The target was a YdhG-like domain-containing protein from Gammaproteobacteria, possibly just one domain of it. Its binding site spread across strands, loops and a helix, mixing aromatic side chains with basic ones.

Target sequence: MKPTIESYLASLADDRQPAMTKLRSAIVNNLPSGFEEIMENMPSYVVPLSLFPAGYHCTPNTPLPFISFASQKNFVALYHFGMYADQELKDWFVAEYPKHMKTKLDMGKSCVRFKKPDQIPFELIAELAARRTVDEWLACYQNVKPR

Starting design, a 94-residue minibinder: MYKKSKKLAIKLLKFMMKKGPFPFLFKKQGKKILKAYRKGEEISDKDFDNFMELLEVHADFAVDKFKDKKGEEIADKLEKLLEELLEEYKKEKQ

Predicted structure:
């Protein structure tokens, strides 16, 4: 039986639950229309197959992902597939980060890591969540990944 | 043609199956690759590219999951295999 987002959040340690709940709110309240919140193995935001039937080319019959987040052992992780594929979006986020945070940005190719749950830039993440519409994400995705 | 990278990918997938949790993020595509290998078939370059993208995007999650479940020594071995595979893939893709 797969968890709900609510049961997932409830299963987290006390020092992670507030941060993860705020992170969900920052994303959900700011995502453009058309993205769908799902829970497979972590909270995820996707372009549903009803809007993009081709789906994610890496995993057949899977909605195209946009954002996911998870509580990892040593950090809270935000996975943003848009920043992996869209260099302009990534550059914007990197440039904006120090305006919100004194901590050094800990970023991989599509993953942003926050070691301290009380040091997450929720306002910046809300802005990031809002910065690409479904159509903009699809255009970027289709330009990078052949169908 | 990804001859060396495909061999390294099989090595990585066998390591993940033998040593620790098979991360759910790779499970579907990893099983597809292993199934083809066990039949003596070679996966298409397109399917391999899809797997490598999934691996590159989620590498940090996989290493952290192994560290959490199996300890730092085994996770370090996984991380080294991932680095070797990703480096060889970049060479062969050029």

All structures and binding effects here were predicted from computer models, and none was measured.

The binder started out resting mainly on its third helix. Val57 lay against target Phe81 and Tyr84, Phe61 against target Met42 and Tyr79, and Asp64 against target Phe75. Glu53, Glu56 and Asp60 formed salt bridges with target Lys145, Lys109 and Arg113, respectively. Each mutant was built on, and compared with, the current lead, meaning the best design so far.

I'd call Glu53Arg/Val57Lys/Asp64Asn a predicted loser for binding the target. It gave no reliable pose, so its contacts were unknown. Reversing the charge facing target Lys145 and putting lysine against the target's Phe81 and Tyr84 were both plausible costs. The starting design stayed.

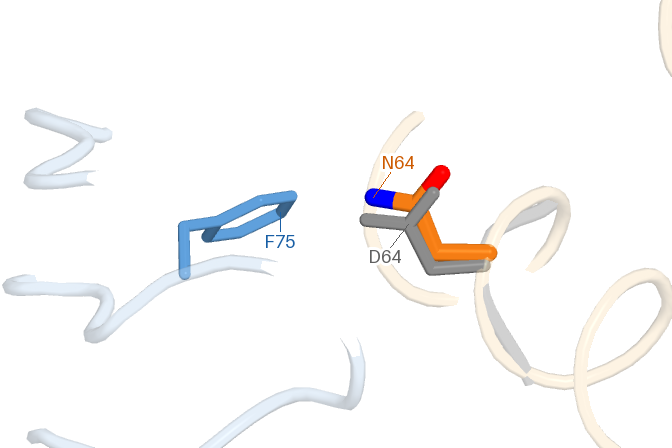
Asp64Asn beside target Phe75, overlaid on the earlier pose, with the old side chain gray, the new one orange and target residues blue. The close-ups each come from a single predicted structure, whose polar contacts are dashed; only those that persist from model to model count as bonds in the text.

A quick pass on Gln29Phe/Asp60Glu/Asp64Ala suggested that it hurt predicted binding. Again the model could not place the binder with confidence. Phenylalanine could not supply Gln29's hydrogen bond to the backbone of target Cys58, and the longer glutamate may have fitted target Arg113 poorly.

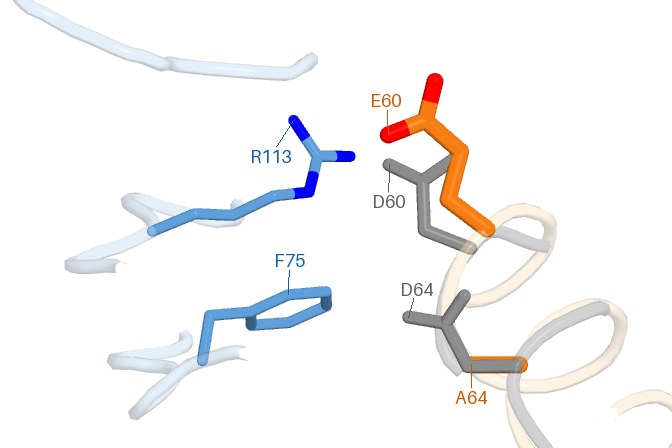
Asp60Glu and Asp64Ala near target Phe75 and Arg113, overlaid on the earlier pose.

Introducing Phe24Leu/Glu53Lys/Val57Met gave a decline in predicted binding, with no dependable pose. Binder Glu53 had hydrogen-bonded to target His57 and paired with target Lys145. A positive charge there may have been repelled, although the other two mutations could also have contributed.

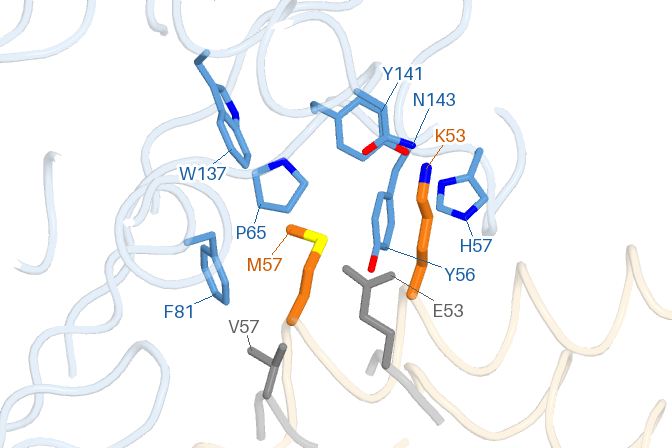
Val57Met and Glu53Lys near target Tyr56, His57, Phe81 and Tyr141.

Phe24Ala/Leu25Phe/Glu53Met came out a predicted winner for binding and became the current lead. Met53 gave up the glutamate's polar bonds but nestled among target His57, Phe81, Tyr84, Tyr141 and Val144 through Pro146. That broad packing by a flexible, nonpolar chain was the likeliest benefit, since neither Ala24 nor Phe25 held a steady contact. The gain came despite losing Phe24's contacts with target Asn41 and Met42, and Glu56's salt bridge.

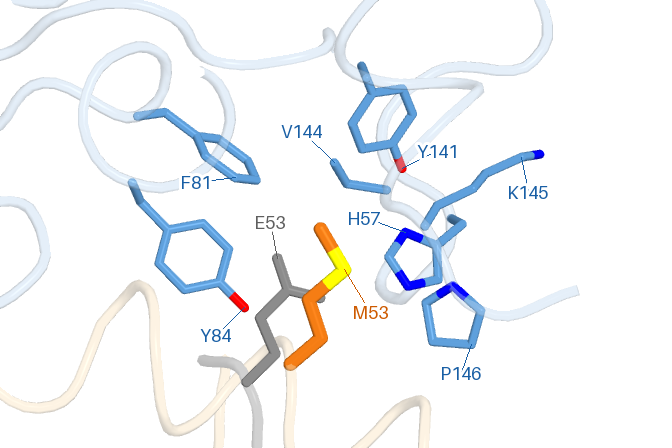
Glu53Met among target His57, Phe81, Tyr84, Tyr141 and Val144 through Pro146.

At a glance, Met53Tyr/Phe61Val/Asp64Met seemed to hurt modelled binding. Tyr53 shifted toward target Tyr56 and Cys58, and the small Val61 kept target Tyr79 but lost target Met42. In the current lead, Asp64 had hydrogen-bonded to that Tyr79 and formed a salt bridge with target Arg113. Methionine could do neither, which probably mattered.

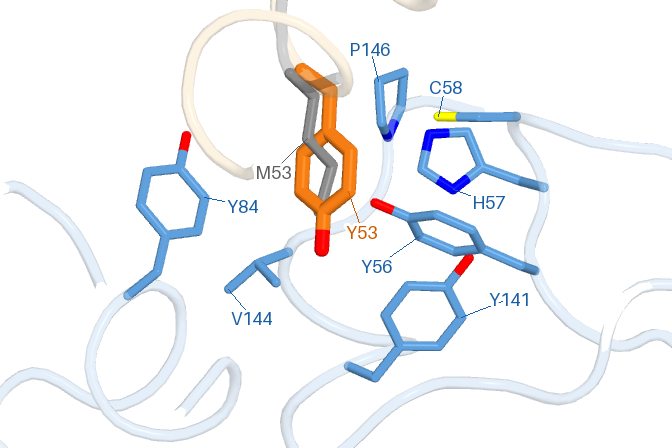
Met53Tyr near target Tyr56, His57, Cys58, Tyr84 and Pro146.

With Lys46His/His58Phe/Asp64Asn came a steep decline in predicted binding. No trustworthy pose emerged. Phenylalanine lacked the ring nitrogens that let binder His58 hydrogen-bond to target Tyr56, and asparagine lacked the charge Asp64 offered target Arg113. These similar-sized replacements may thus have removed two polar anchors, while also altering Lys46's contact with target Arg147.

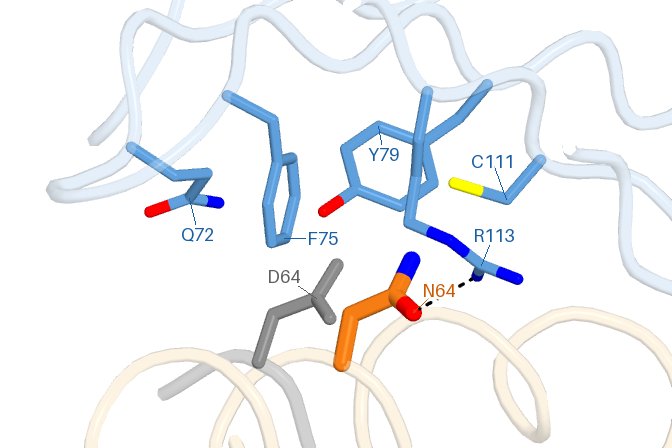
Asp64Asn near target Gln72, Phe75, Tyr79 and Arg113.

I'd count Glu56Ala/Val57Leu/Leu86Phe a loser for predicted binding. Ala56 still touched target Tyr84 but could not hydrogen-bond to it. Leu57 kept valine's contacts and added target Tyr56, while Phe86 stayed against target Lys109. Binder Met53, however, slipped off target Phe81 and Pro146, so the larger leucine may have crowded its neighbor.

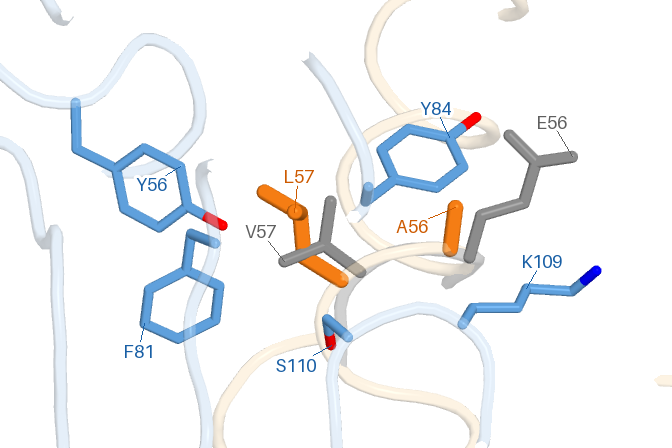
Val57Leu and Glu56Ala near target Tyr56, Phe81, Tyr84 and Lys109.

On a quick pass, Lys28Ala/His58Arg/Phe61Tyr seemed to hurt predicted binding badly, and its pose was uncertain. Binder Lys28 had only grazed target Pro60, so the other positions were likelier causes. Arginine put a long, charged chain where histidine had met target Tyr56, and tyrosine added a hydroxyl to the packing against target Met42 and Tyr79.

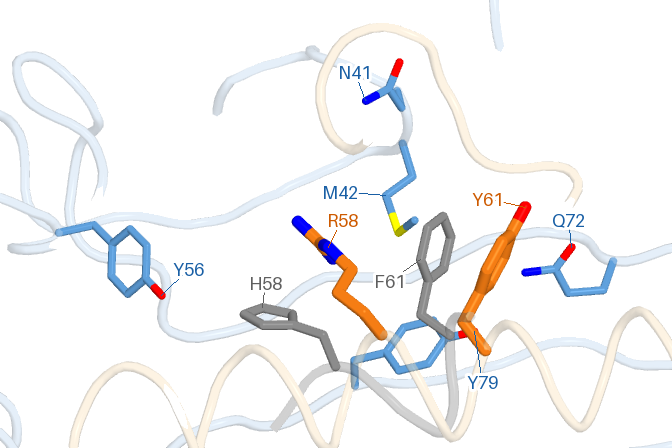
Phe61Tyr and His58Arg near target Met42, Tyr56 and Tyr79.

Introducing Lys46Arg/Asp49Glu/Asp60Glu produced a large drop in expected binding. Every charge was preserved, yet the model found no convincing pose. Binder Asp60 had hydrogen-bonded to the backbone of target Lys109 and Ser110 while pairing with target Arg113. Backbone partners have little freedom to adjust, so one extra methylene may have spoiled the geometry.

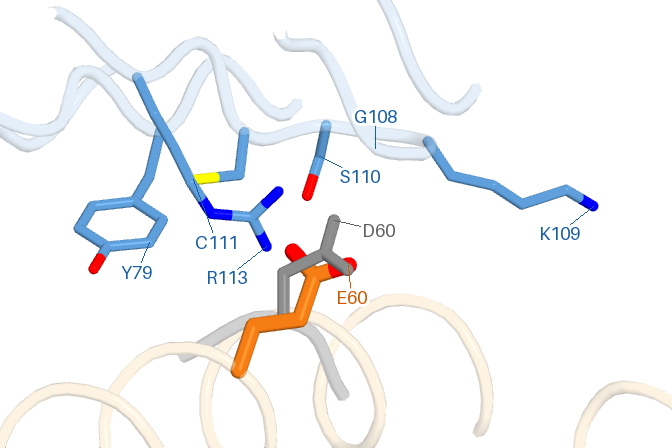
Asp60Glu beside target Gly108 through Cys111 and Arg113.

Gln29Trp/Phe61Leu/Leu86Glu was a heavy loser for predicted binding. With its placement unresolved, I could only infer causes. Bulky tryptophan may have disrupted Gln29's hydrogen bond to the backbone of target Cys58, and branched leucine may have fitted poorly between target Met42 and Tyr79. A possible charge pair between Glu86 and target Lys109 brought no rescue.

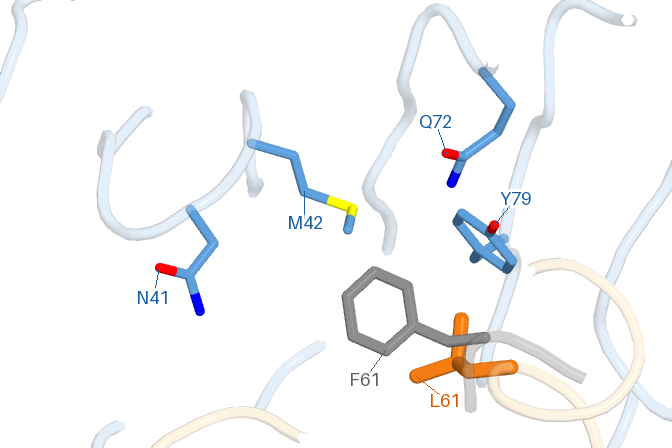
Phe61Leu near target Asn41, Met42, Gln72 and Tyr79.

A first look at Glu56Gln/Asp68Glu/Leu86Arg suggested weaker predicted binding. Gln56 preserved the hydrogen bond to target Tyr84, but Glu68 lost aspartate's bond to the backbone of target Lys73, and binder Asp64 lost its bond to target Tyr79. Arg86 also brought a positive charge close to target Lys109, which was probably unfavorable.

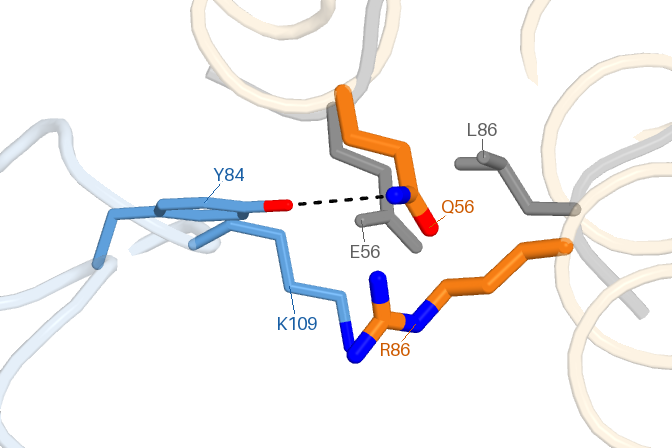
Glu56Gln and Leu86Arg near target Tyr84 and Lys109.

Introducing Met53Tyr/Glu56Met/Phe61Met gave essentially no shift in predicted binding, and the current lead stayed. Met61 kept both of phenylalanine's partners, target Met42 and Tyr79. Tyr53 retained part of methionine's packing, and Met56 lay against target Tyr84 without a hydrogen bond. Either all three were tolerated or their effects cancelled.

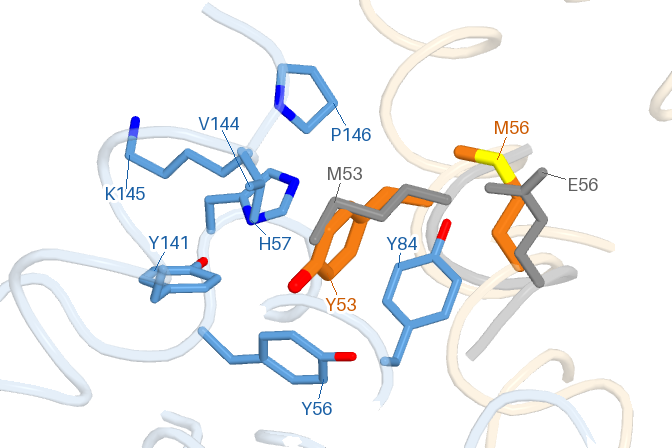
Met53Tyr and Glu56Met near target Tyr56, His57, Tyr84 and Tyr141.

I'd rate Val57Glu/Phe61Asp/Asp68Glu a big loser for modelled binding. No credible pose was found. Binder Val57 and Phe61 had covered the target's Phe81, Tyr84, Met42 and Tyr79. Burying carboxylates there would mean stripping away their water with little compensation, a likely reason for the drop.

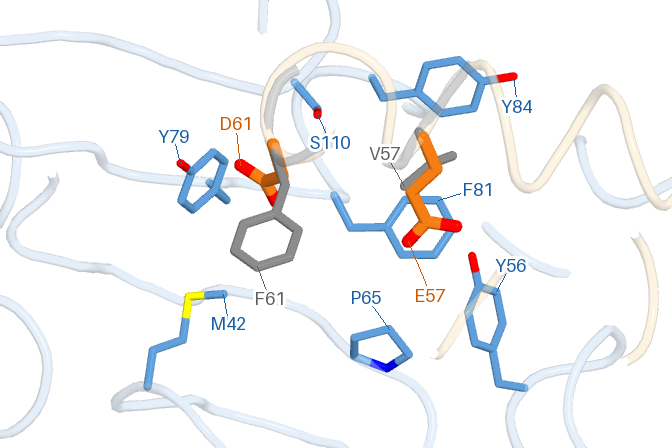
Val57Glu and Phe61Asp near target Met42, Tyr79, Phe81 and Tyr84, overlaid on the earlier pose.

A quick pass on Ala24Tyr/Phe61Met/Lys65Met suggested that it helped predicted binding, and it became the current lead. Met61 reached target Phe81 as well as Met42 and Tyr79. Positions 24 and 65 had made no steady contact, but now Tyr24 formed a backbone hydrogen bond with target Asn41, and Met65 packed against target Asn41 and Met42. Binder Glu56 regained its salt bridge, though Asp60 lost its bond to target Ser110. Because Phe61Met had also appeared in a neutral mutant, I suspected the newly engaged positions helped.

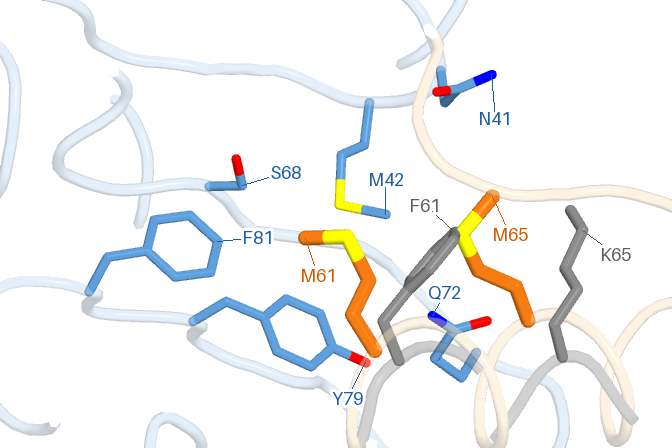
Phe61Met and Lys65Met near target Asn41, Met42, Tyr79 and Phe81.

Leu54Phe/Glu56Asn/Asp60Thr brought a decline in predicted binding. Phe54 stayed against target Tyr56, but Asn56 lost both the hydrogen bond to target Tyr84 and the salt bridge to target Lys109. Thr60 no longer bonded to that lysine's backbone. The binder shifted and shed contacts at Tyr24 and Lys28, suggesting that the acids had helped hold it in register.

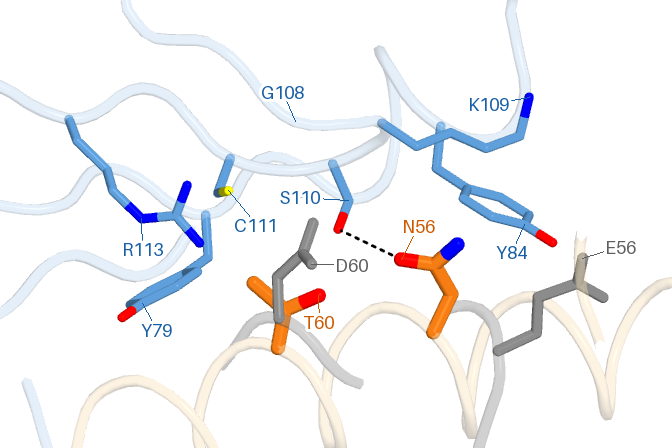
Asp60Thr and Glu56Asn near target Tyr84, Lys109, Cys111 and Arg113.

I'd call Phe25Tyr/Asp49Ser/Asp60Asn a predicted loser for binding by a wide margin. Tyr25 added contacts with target Thr62 and Pro65, and Ser49 hydrogen-bonded to target Arg147. Yet Asn60 only brushed target Lys109, and the pose moved, bringing binder Lys93 near the like-charged Arg147. The new contacts apparently could not offset the lost anchor and the shift.

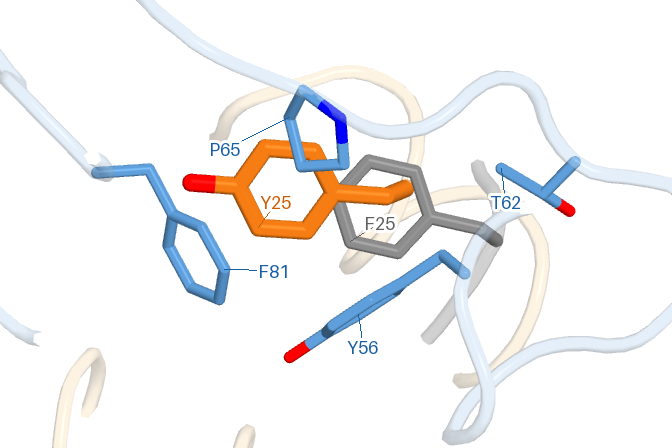
Phe25Tyr near target Tyr56, Thr62, Pro65 and Phe81.

On a quick pass, Phe25Met/Phe48Leu/Met53Glu seemed to help predicted binding, and it became the current lead. Met25 kept target Tyr56 and added a backbone hydrogen bond with target Thr59. Nearby, binder Tyr24 reached target Ile38, and Lys28 moved its hydrogen bond from the backbone of target Pro60 to that of Asn61. Position 48 made no steady contact before or after. Restoring Glu53 traded packing on target Val144 through Pro146 for a hydrogen bond to target His57. A better-seated second helix may have explained the gain, but no mutation was tested alone.

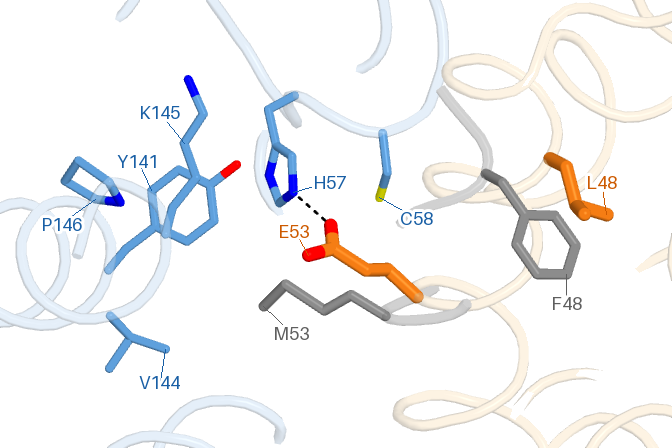
Met53Glu and Phe48Leu, with target His57, Cys58, Tyr141 and Val144 through Pro146.

That mutant was the best overall, predicted to bind far better than the start and with a confidently modelled interface. Its net mutations were Phe24Tyr/Leu25Met/Phe48Leu/Phe61Met/Lys65Met.

Final design: MYKKSKKLAIKLLKFMMKKGPFPYMFKKQGKKILKAYRKGEEISDKDLDNFMELLEVHADMAVDMFKDKKGEEIADKLEKLLEELLEEYKKEKQ

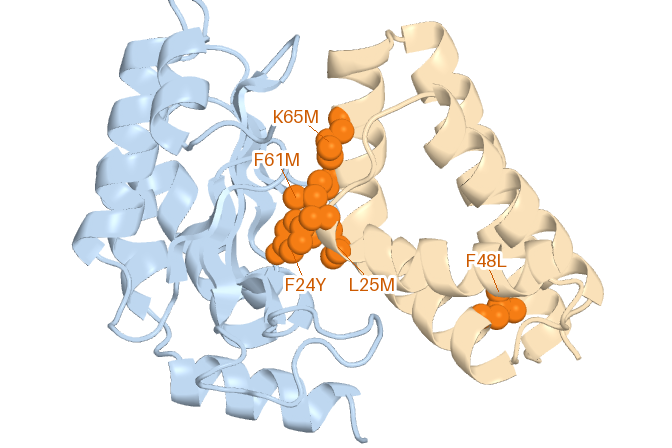
The final complex, with the target pale blue, the binder pale orange and side chains that differ from the start as orange spheres.

Taken together, the predictions favored a nonpolar core on the third helix, held in place by short polar side chains. Since mutations always came in groups, each preference remained an inference. The core wanted compact Val57 against target Tyr84, methionine or phenylalanine at 61 against target Met42 and Tyr79, and Met65 against target Asn41 and Met42.

Around it, the models favored His58 bonding to target Tyr56, Asp60 to the backbone of target Lys109, Asp64 to target Tyr79 and Arg113, and Asp68 to the backbone of target Lys73. Every mutant that altered one of these four fared worse. Position 53 accepted either methionine for packing or glutamate for bonding to target His57. On the second helix, Tyr24, Met25, Lys28 and Gln29 extended the interface to the target's Ile38 to Asn41 and Thr59 to Asn61 stretches.

The predictions argued against charges at binder positions 57 and 61, positive residues at 53 or 86 near the target's lysines, and aromatic rings at 29. They also discouraged lengthening or neutralizing the anchoring aspartates, however conservative the swap looked.